The binder covers a patch of the Veg protein made up of exposed strands, a loop carrying a tyrosine and a proline, and nearby helical turns. The surface mixes small hydrophobic spots with backbone groups available for hydrogen bonding.

Target sequence: MPITLAAIKDQLDDKIGEEVLVIAQAGRKKITKRHGRLHMTYPAVFVVDLDQDENSFERVSYSYTDILTENIKIDFDGTSEA

Starting minibinder, 74 residues: MSVDEVVNRMSRKELLDYVDSWEMLANEDPNMRLPTGGKVYSALELYKMAKRILDERGSIEALREFLKRVLGPQ

Here is the predicted structure of the unmutated complex.
């Protein structure tokens, strides 16, 4: 598991523009899974365009801390995160 | 690992990386949604709050405590 923000950013930089599955904790043993596309990375956060309707998306920013705490997991097309 | 543990391990640079990131986001999309702790912040709100802390306290440790509050999961 990457320990620093820079290490996480390095892993994401090569995947900008790729499809992604965001797996997030929603409390009470609930897990949400939303498809999207990795839009951009910044030093401490990244931006995903999450699929919404057939022709729309919701642009959302997540913190690398969310990955480090495992509050969210990011899974790229065809590659298991485990 | 809890948010507190993650934030406690951050270097000064990493703490400031959040301020820089929020500044960059605010310049590109000031109303971008940043869901955290059951609240939705804008990049501009987070940047202004962080800058105010740095300007008023001049303390990186005050920024660390702020990050613990706003990066709390949900």

All structures and outcomes here are computed, and none has been checked by experiment.

At the start, the binder's second helix lies across target L5 and the stretch from Y42 to V45. A short binder strand pairs with the backbone of target S61, while the first and fourth helices meet target T65. Each trial alters the incumbent, meaning the best design so far. Changes always refer to the binder, as do residues not marked as the target's.

## Trial 1: L25V and E28Y

In the second helix, L25 rests on target Y42 and V45, and E28 hydrogen-bonds to target Y42. What do L25V and E28Y do?

Prediction: Predicted affinity is about the same, and the incumbent stays. Valine loses target V45, while tyrosine reaches target H39, M40 and R59, hydrogen-bonding to the histidine and arginine. Gains and losses may cancel, or both may be small.

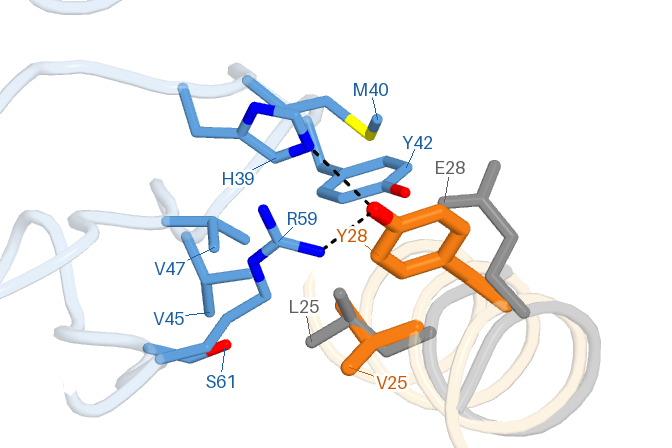
L25V and E28Y near target H39, Y42, V45 and R59, with old side chains gray, new ones orange and target residues blue. Here and below, any dashes link polar atoms that lie close in one sampled model; the discussion ignores those that don't recur across predictions.

## Trial 2: E14Q and D17V

E14 touches target L5 and hydrogen-bonds to its backbone, while D17 sits against target P43. What if E14Q and D17V remove both charges?

Prediction: Predicted binding is much weaker. Q14 loses the hydrogen bond and only grazes target L5, although V17 contacts target P43 and A44. A carboxylate is a strong acceptor for a backbone NH, so losing E14 may explain part of the drop.

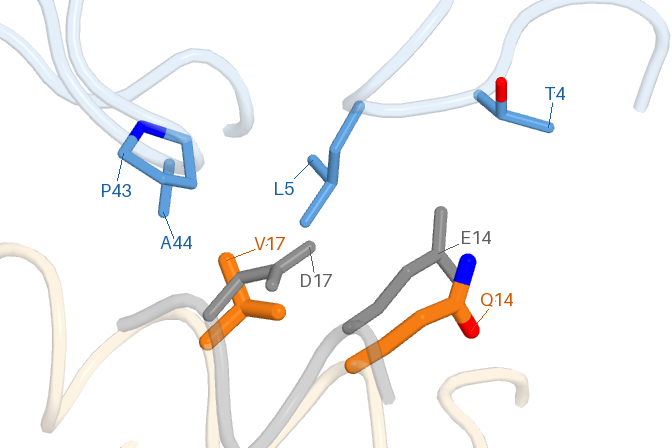
E14Q and D17V beside target L5, P43 and A44.

## Trial 3: R33E and L34K

On the binder's strand, R33 forms a salt bridge with target E58 and pairs backbones with target S61, which L34 also touches. How do R33E and L34K fare?

Prediction: The pair is expected to hurt. Neither new residue holds a lasting contact. E33 probably repels target E58, and the charged lysine may be a poor substitute for leucine's hydrophobic packing.

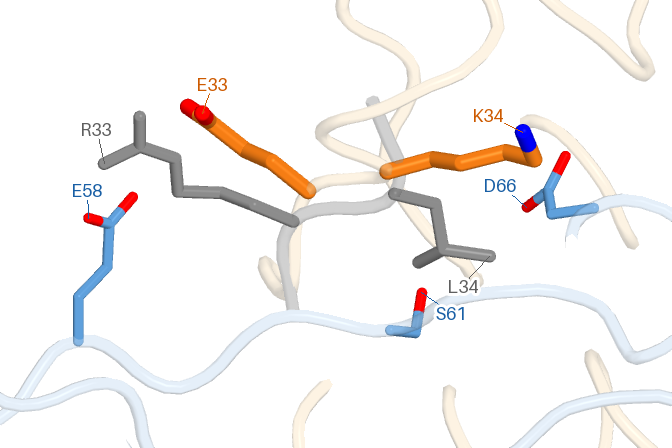
R33E and L34K with target E58, S61 and D66.

## Trial 4: S21E and W22L

S21 hydrogen-bonds to the backbone of target A44 and sits against target V45, which W22 only brushes. What follows from S21E and W22L?

Prediction: Predicted affinity decreases. E21 bonds to the backbone of target A44 and V45, L22 makes no lasting contact, and E14 loses its bond to target L5. Accommodating the longer glutamate may disturb the helix farther along.

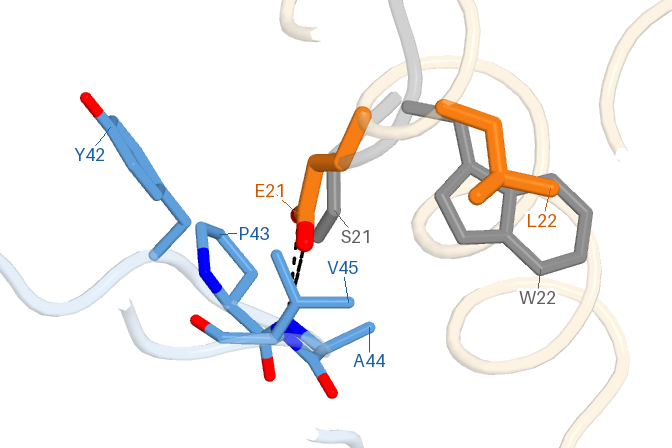
S21E and W22L against target Y42 through V45.

## Trial 5: S21M and Q74L

S21M replaces the serine bonded to target A44, and Q74L alters the last residue, which has no stable partner. How does the design respond?

Prediction: It is far less likely to bind, by the model. M21 lies on target Y42 and P43 without the hydrogen bond, E14 lets go of target L5, and L74 stays free. Bulk at position 21 is the likelier cause.

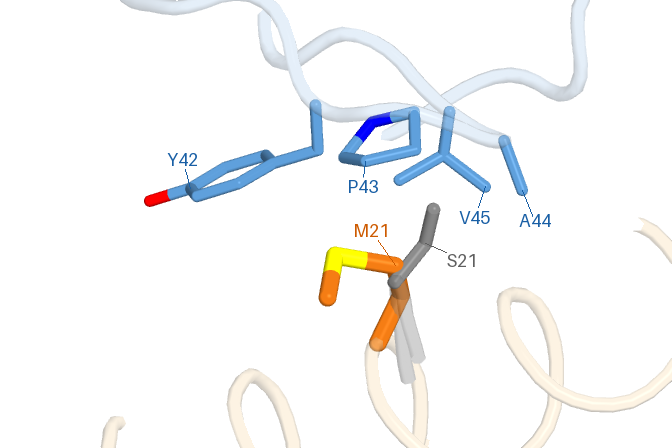
S21M beside target Y42, P43, A44 and V45.

## Trial 6: E14N and P73K

E14 bonds to the backbone of target L5, and P73, in the binder's tail, skims target N71. What comes of E14N and P73K?

Prediction: This is a poorer predicted binder. N14 still touches target L5 but loses the hydrogen bond, and K73 finds no partner. As with glutamine, a neutral amide seems unable to stand in for the glutamate.

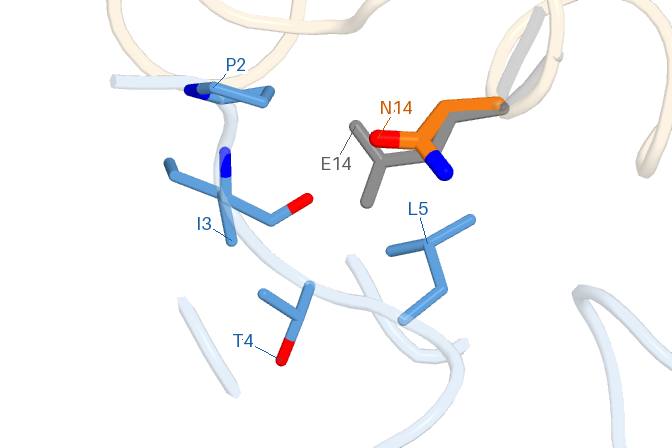
E14N near target P2, I3, T4 and L5.

## Trial 7: D17S and L71F

D17 contacts target P43, and L71, in the fourth helix, contacts target T65. What is the effect of D17S with L71F?

Prediction: Predicted affinity increases, and both changes enter the incumbent. F71 covers target S63 as well as T65, while S17 only brushes its neighbours. The broader ring may fill the space better, though removing the aspartate could also contribute.

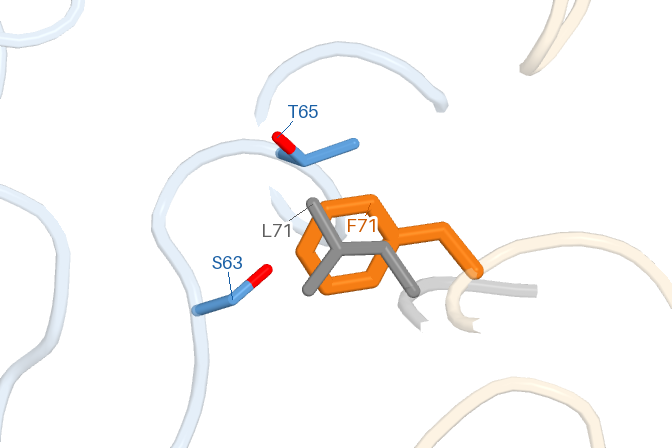
L71F beside target S63 and T65.

## Trial 8: L25F and E28Y

L25 lies on target Y42 and V45, and E28 now only grazes that tyrosine. What happens when L25F and E28Y add two rings?

Prediction: They are expected to hurt greatly. F25 gains target V47 and S61, but Y28 has no stable contact, and S21 and P35 lose packing. Since E28Y is tolerated in trial 1, crowding by F25 is the likelier explanation.

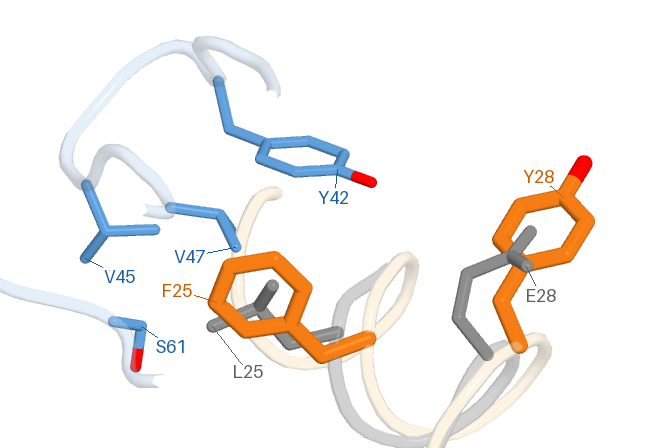
L25F and E28Y with target Y42, V45, V47 and S61.

## Trial 9: Y18F and E28F

Y18 nestles among target L5, A44, V45 and S63 and hydrogen-bonds to target S63 and T65, while E28 skims target Y42. Where do Y18F and E28F lead?

Prediction: Predicted binding hardly moves, so neither is kept. F18 retains only target L5 and A44, while F28 meets target M40 and R59. Either the hydroxyl matters less than its bonds suggest, or the new packing compensates.

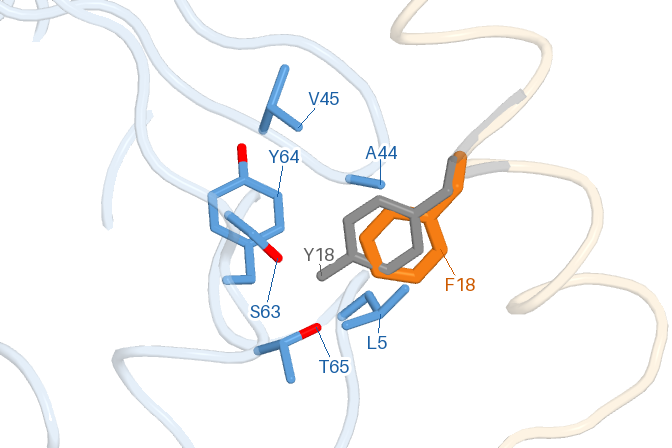
Y18F among target L5, A44, V45, S63 and T65.

## Trial 10: L25M and F71M

L25 touches target Y42 and V45, and F71 covers target S63 and T65. How do two methionines, L25M and F71M, compare?

Prediction: Predicted affinity decreases sharply. M25 keeps the same partners, but M71 loses target S63, and Y18 loses its bond to the backbone of target T65. Flexible chains may brace the interface less well than leucine and a rigid ring.

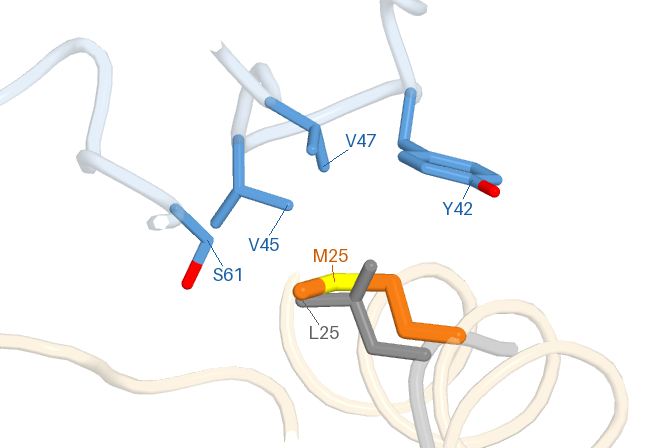
L25M near target Y42, V45, V47 and S61.

## Trial 11: L25V and F71Y

With L25 still on target Y42 and V45, and F71 on target S63 and T65, what about L25V and F71Y?

Prediction: The design is less likely to bind, by the model. V25 loses target V45, while Y71 keeps both partners. L25V is tolerated in trial 1, which points tentatively to the added hydroxyl, though the contacts do not show why.

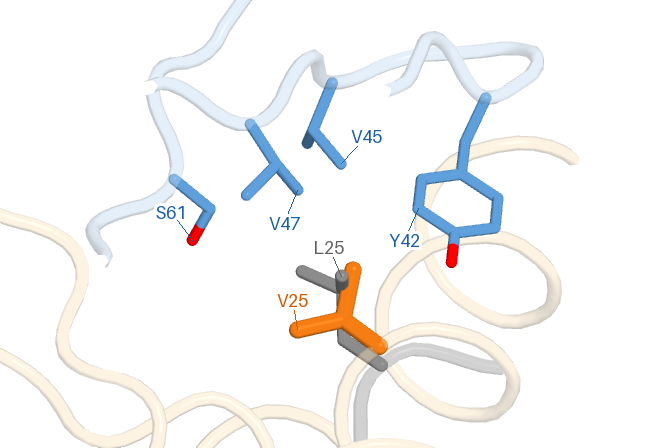
L25V facing target Y42 and V45.

## Trial 12: P35I and G37N

P35, in the strand, lies against target V60 and Y62, and G37, in the following loop, has no regular partner. What do P35I and G37N bring?

Prediction: Predicted binding is stronger, and this becomes the incumbent. I35 keeps both contacts and adds a backbone hydrogen bond with target S61, while N37 just skims target Q25, D66 and N71. Proline has no backbone NH, so replacing it plausibly extends the strand pairing, although the two changes are not tested separately.

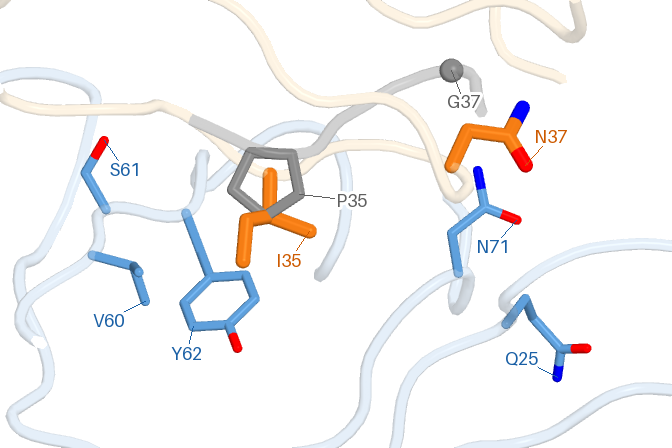
P35I and G37N with target Q25, V60, S61, Y62 and N71.

## Trial 13: S21F and L34Y

S21 bonds to the backbone of target A44, and L34 touches target S61 and Y62. What results from S21F and L34Y?

Prediction: The result is a far poorer predicted binder. The model cannot place it reliably, leaving no contacts to interpret. Given the earlier changes at position 21, the phenylalanine probably does not fit.

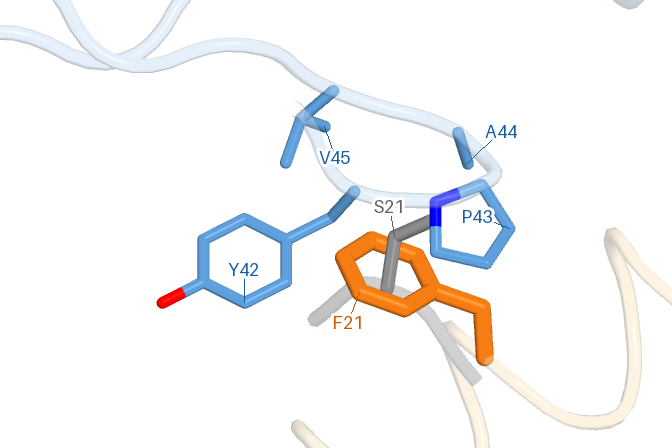
S21F beside target Y42 through V45.

## Trial 14: S21F and L25M

S21 and L25 both touch target V45, and they also meet target A44 and Y42, respectively. What if S21F comes with L25M?

Prediction: Predicted binding is again much weaker, and no dependable arrangement emerges. The shared S21F is the main suspect, though L25M also features in the drop in trial 10.

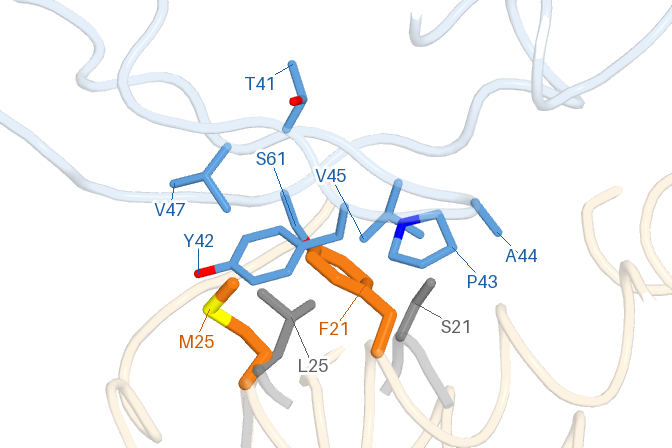
S21F and L25M laid onto the earlier design's pose, near target Y42, A44 and V45.

## Trial 15: V7Y and I35A

V7, in the first helix, grazes target T65, while I35 lies on target V60 and Y62 and pairs with target S61. How do V7Y and I35A turn out?

Prediction: They are expected to hurt badly. The binder shifts, Y7 finds no lasting partner, and V6 leaves target L68 and T69. A35 bonds to the backbone of target R59 and S61 but loses target Y62, suggesting that a larger side chain helps hold the strand in position.

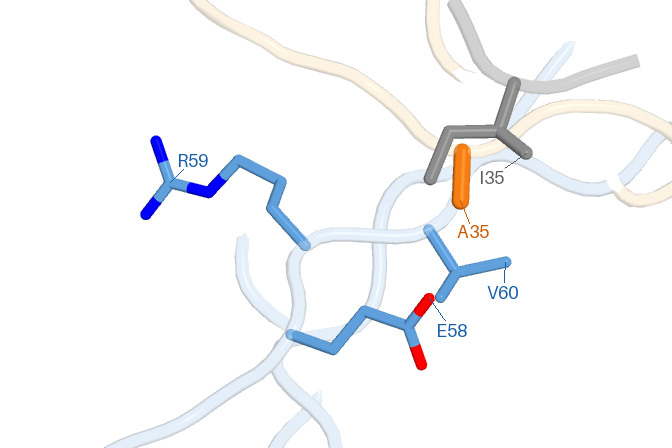
I35A near target E58, R59 and V60, with the old binder laid onto the new pose.

## Trial 16: M10Y and N27E

M10, in a loop, touches target T65, whereas N27 has no stable contact. What do M10Y and N27E do?

Prediction: The design is about as likely to bind, by the model, and the incumbent stands. Y10 meets target L5 and L68 and hydrogen-bonds to target T65, while E27 stays free. Losses elsewhere, including Y18's contact with target L5, may offset the gain.

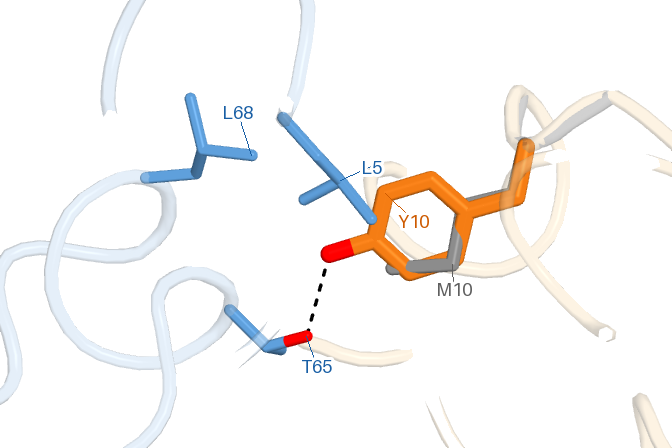
M10Y among target L5, T65 and L68.

## Trial 17: L25V and E28R

L25 rests on target Y42 and V45, and in this incumbent E28 both touches and hydrogen-bonds to target Y42. How do L25V and E28R fare?

Prediction: Predicted affinity is essentially level, and neither is carried forward. Both new residues touch target Y42, without the hydrogen bond or the contact with target V45. Those two interactions appear dispensable here.

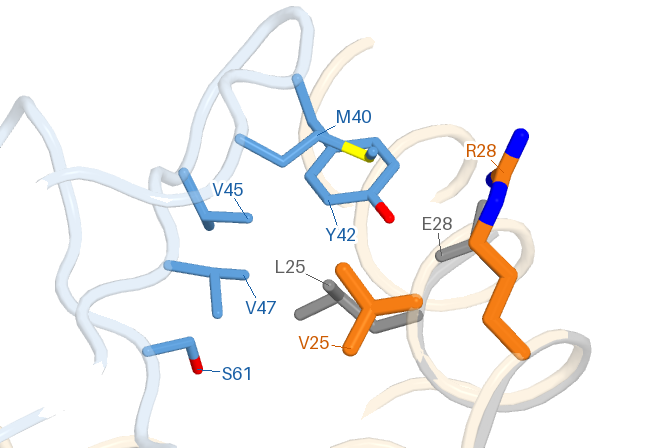
L25V and E28R near target M40, Y42 and V45.

## Trial 18: V3T and M32W

V3 brushes target T69 and N71, while M32, just before the strand, spans target V47, R59, V60 and S61. What follows from V3T and M32W?

Prediction: Predicted affinity decreases steeply. T3 remains peripheral, but W32 loses target V60 and S61, and E28 parts from target Y42. The rigid indole probably cannot follow a surface that methionine bends to fit.

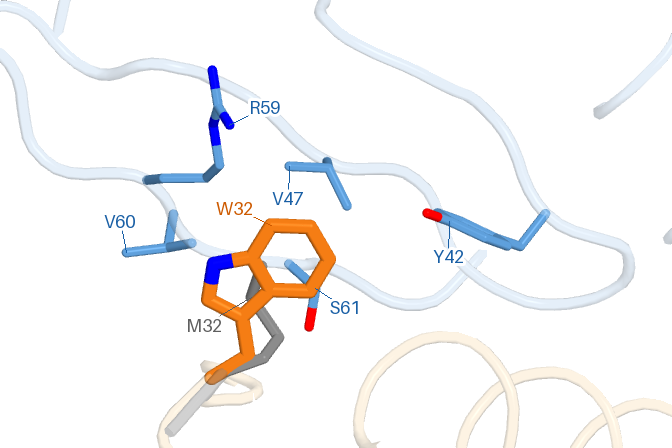
M32W with target Y42, V47, R59, V60 and S61.

## Trial 19: V7I and I35L

V7 skims target T65, and I35 contacts target V60 and Y62 while pairing with target S61. What is the effect of V7I and I35L?

Prediction: They are expected neither to help nor to hurt, so the incumbent remains. I7 still only skims the target, and L35 reproduces isoleucine's contacts and backbone bond. Either branched hydrophobic residue seems to serve at position 35.

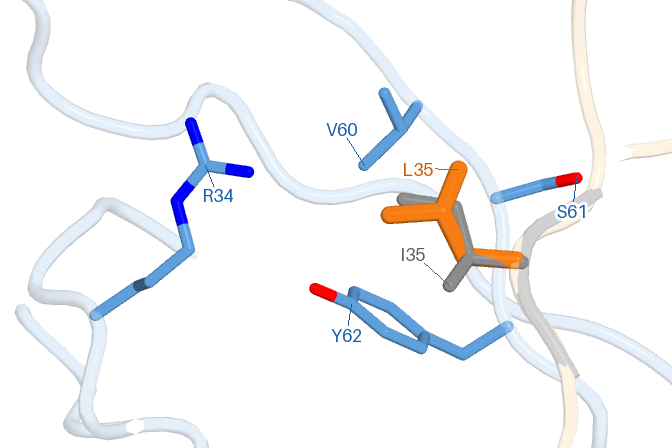
I35L beside target V60, S61 and Y62.

## The resulting design

The best design comes from trial 12 and carries D17S, P35I, G37N and L71F. It is a far better predicted binder than the start, and its interface is modelled with confidence.

Final sequence: MSVDEVVNRMSRKELLSYVDSWEMLANEDPNMRLITNGKVYSALELYKMAKRILDERGSIEALREFLKRVFGPQ

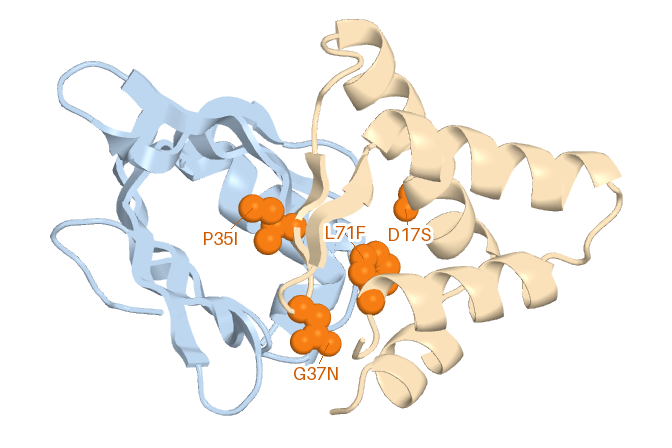
The final complex, with the target pale blue, the binder pale orange and side chains that differ from the start as orange spheres.

## What does this target want from a binder?

Because the changes come in pairs, preferences at single positions are inferences. Along the strand, the predictions favor backbone pairing with target S61, supported by isoleucine or leucine at 35 against target V60 and Y62. They also favor keeping flexible M32, hydrophobic L34 and positive R33 opposite target E58.

On the helices, they favor glutamate at 14 for the backbone of target L5, a small serine at 21 for the backbone of target A44, and leucine at 25 on target Y42, with valine sometimes tolerated. An aromatic ring at 18 covers target L5 and A44, and phenylalanine at 71, introduced together with serine at 17, suits target S63 and T65. Position 28 accepts varied side chains, and position 10 tolerates tyrosine.

The predictions disfavor larger residues at 21, amides at 14, phenylalanine or methionine at 25, tryptophan at 32, glutamate at 33 with lysine at 34, and alanine at 35. Overall, they favor side chains that fill the available space while leaving the hydrogen bonds to the target's backbone intact.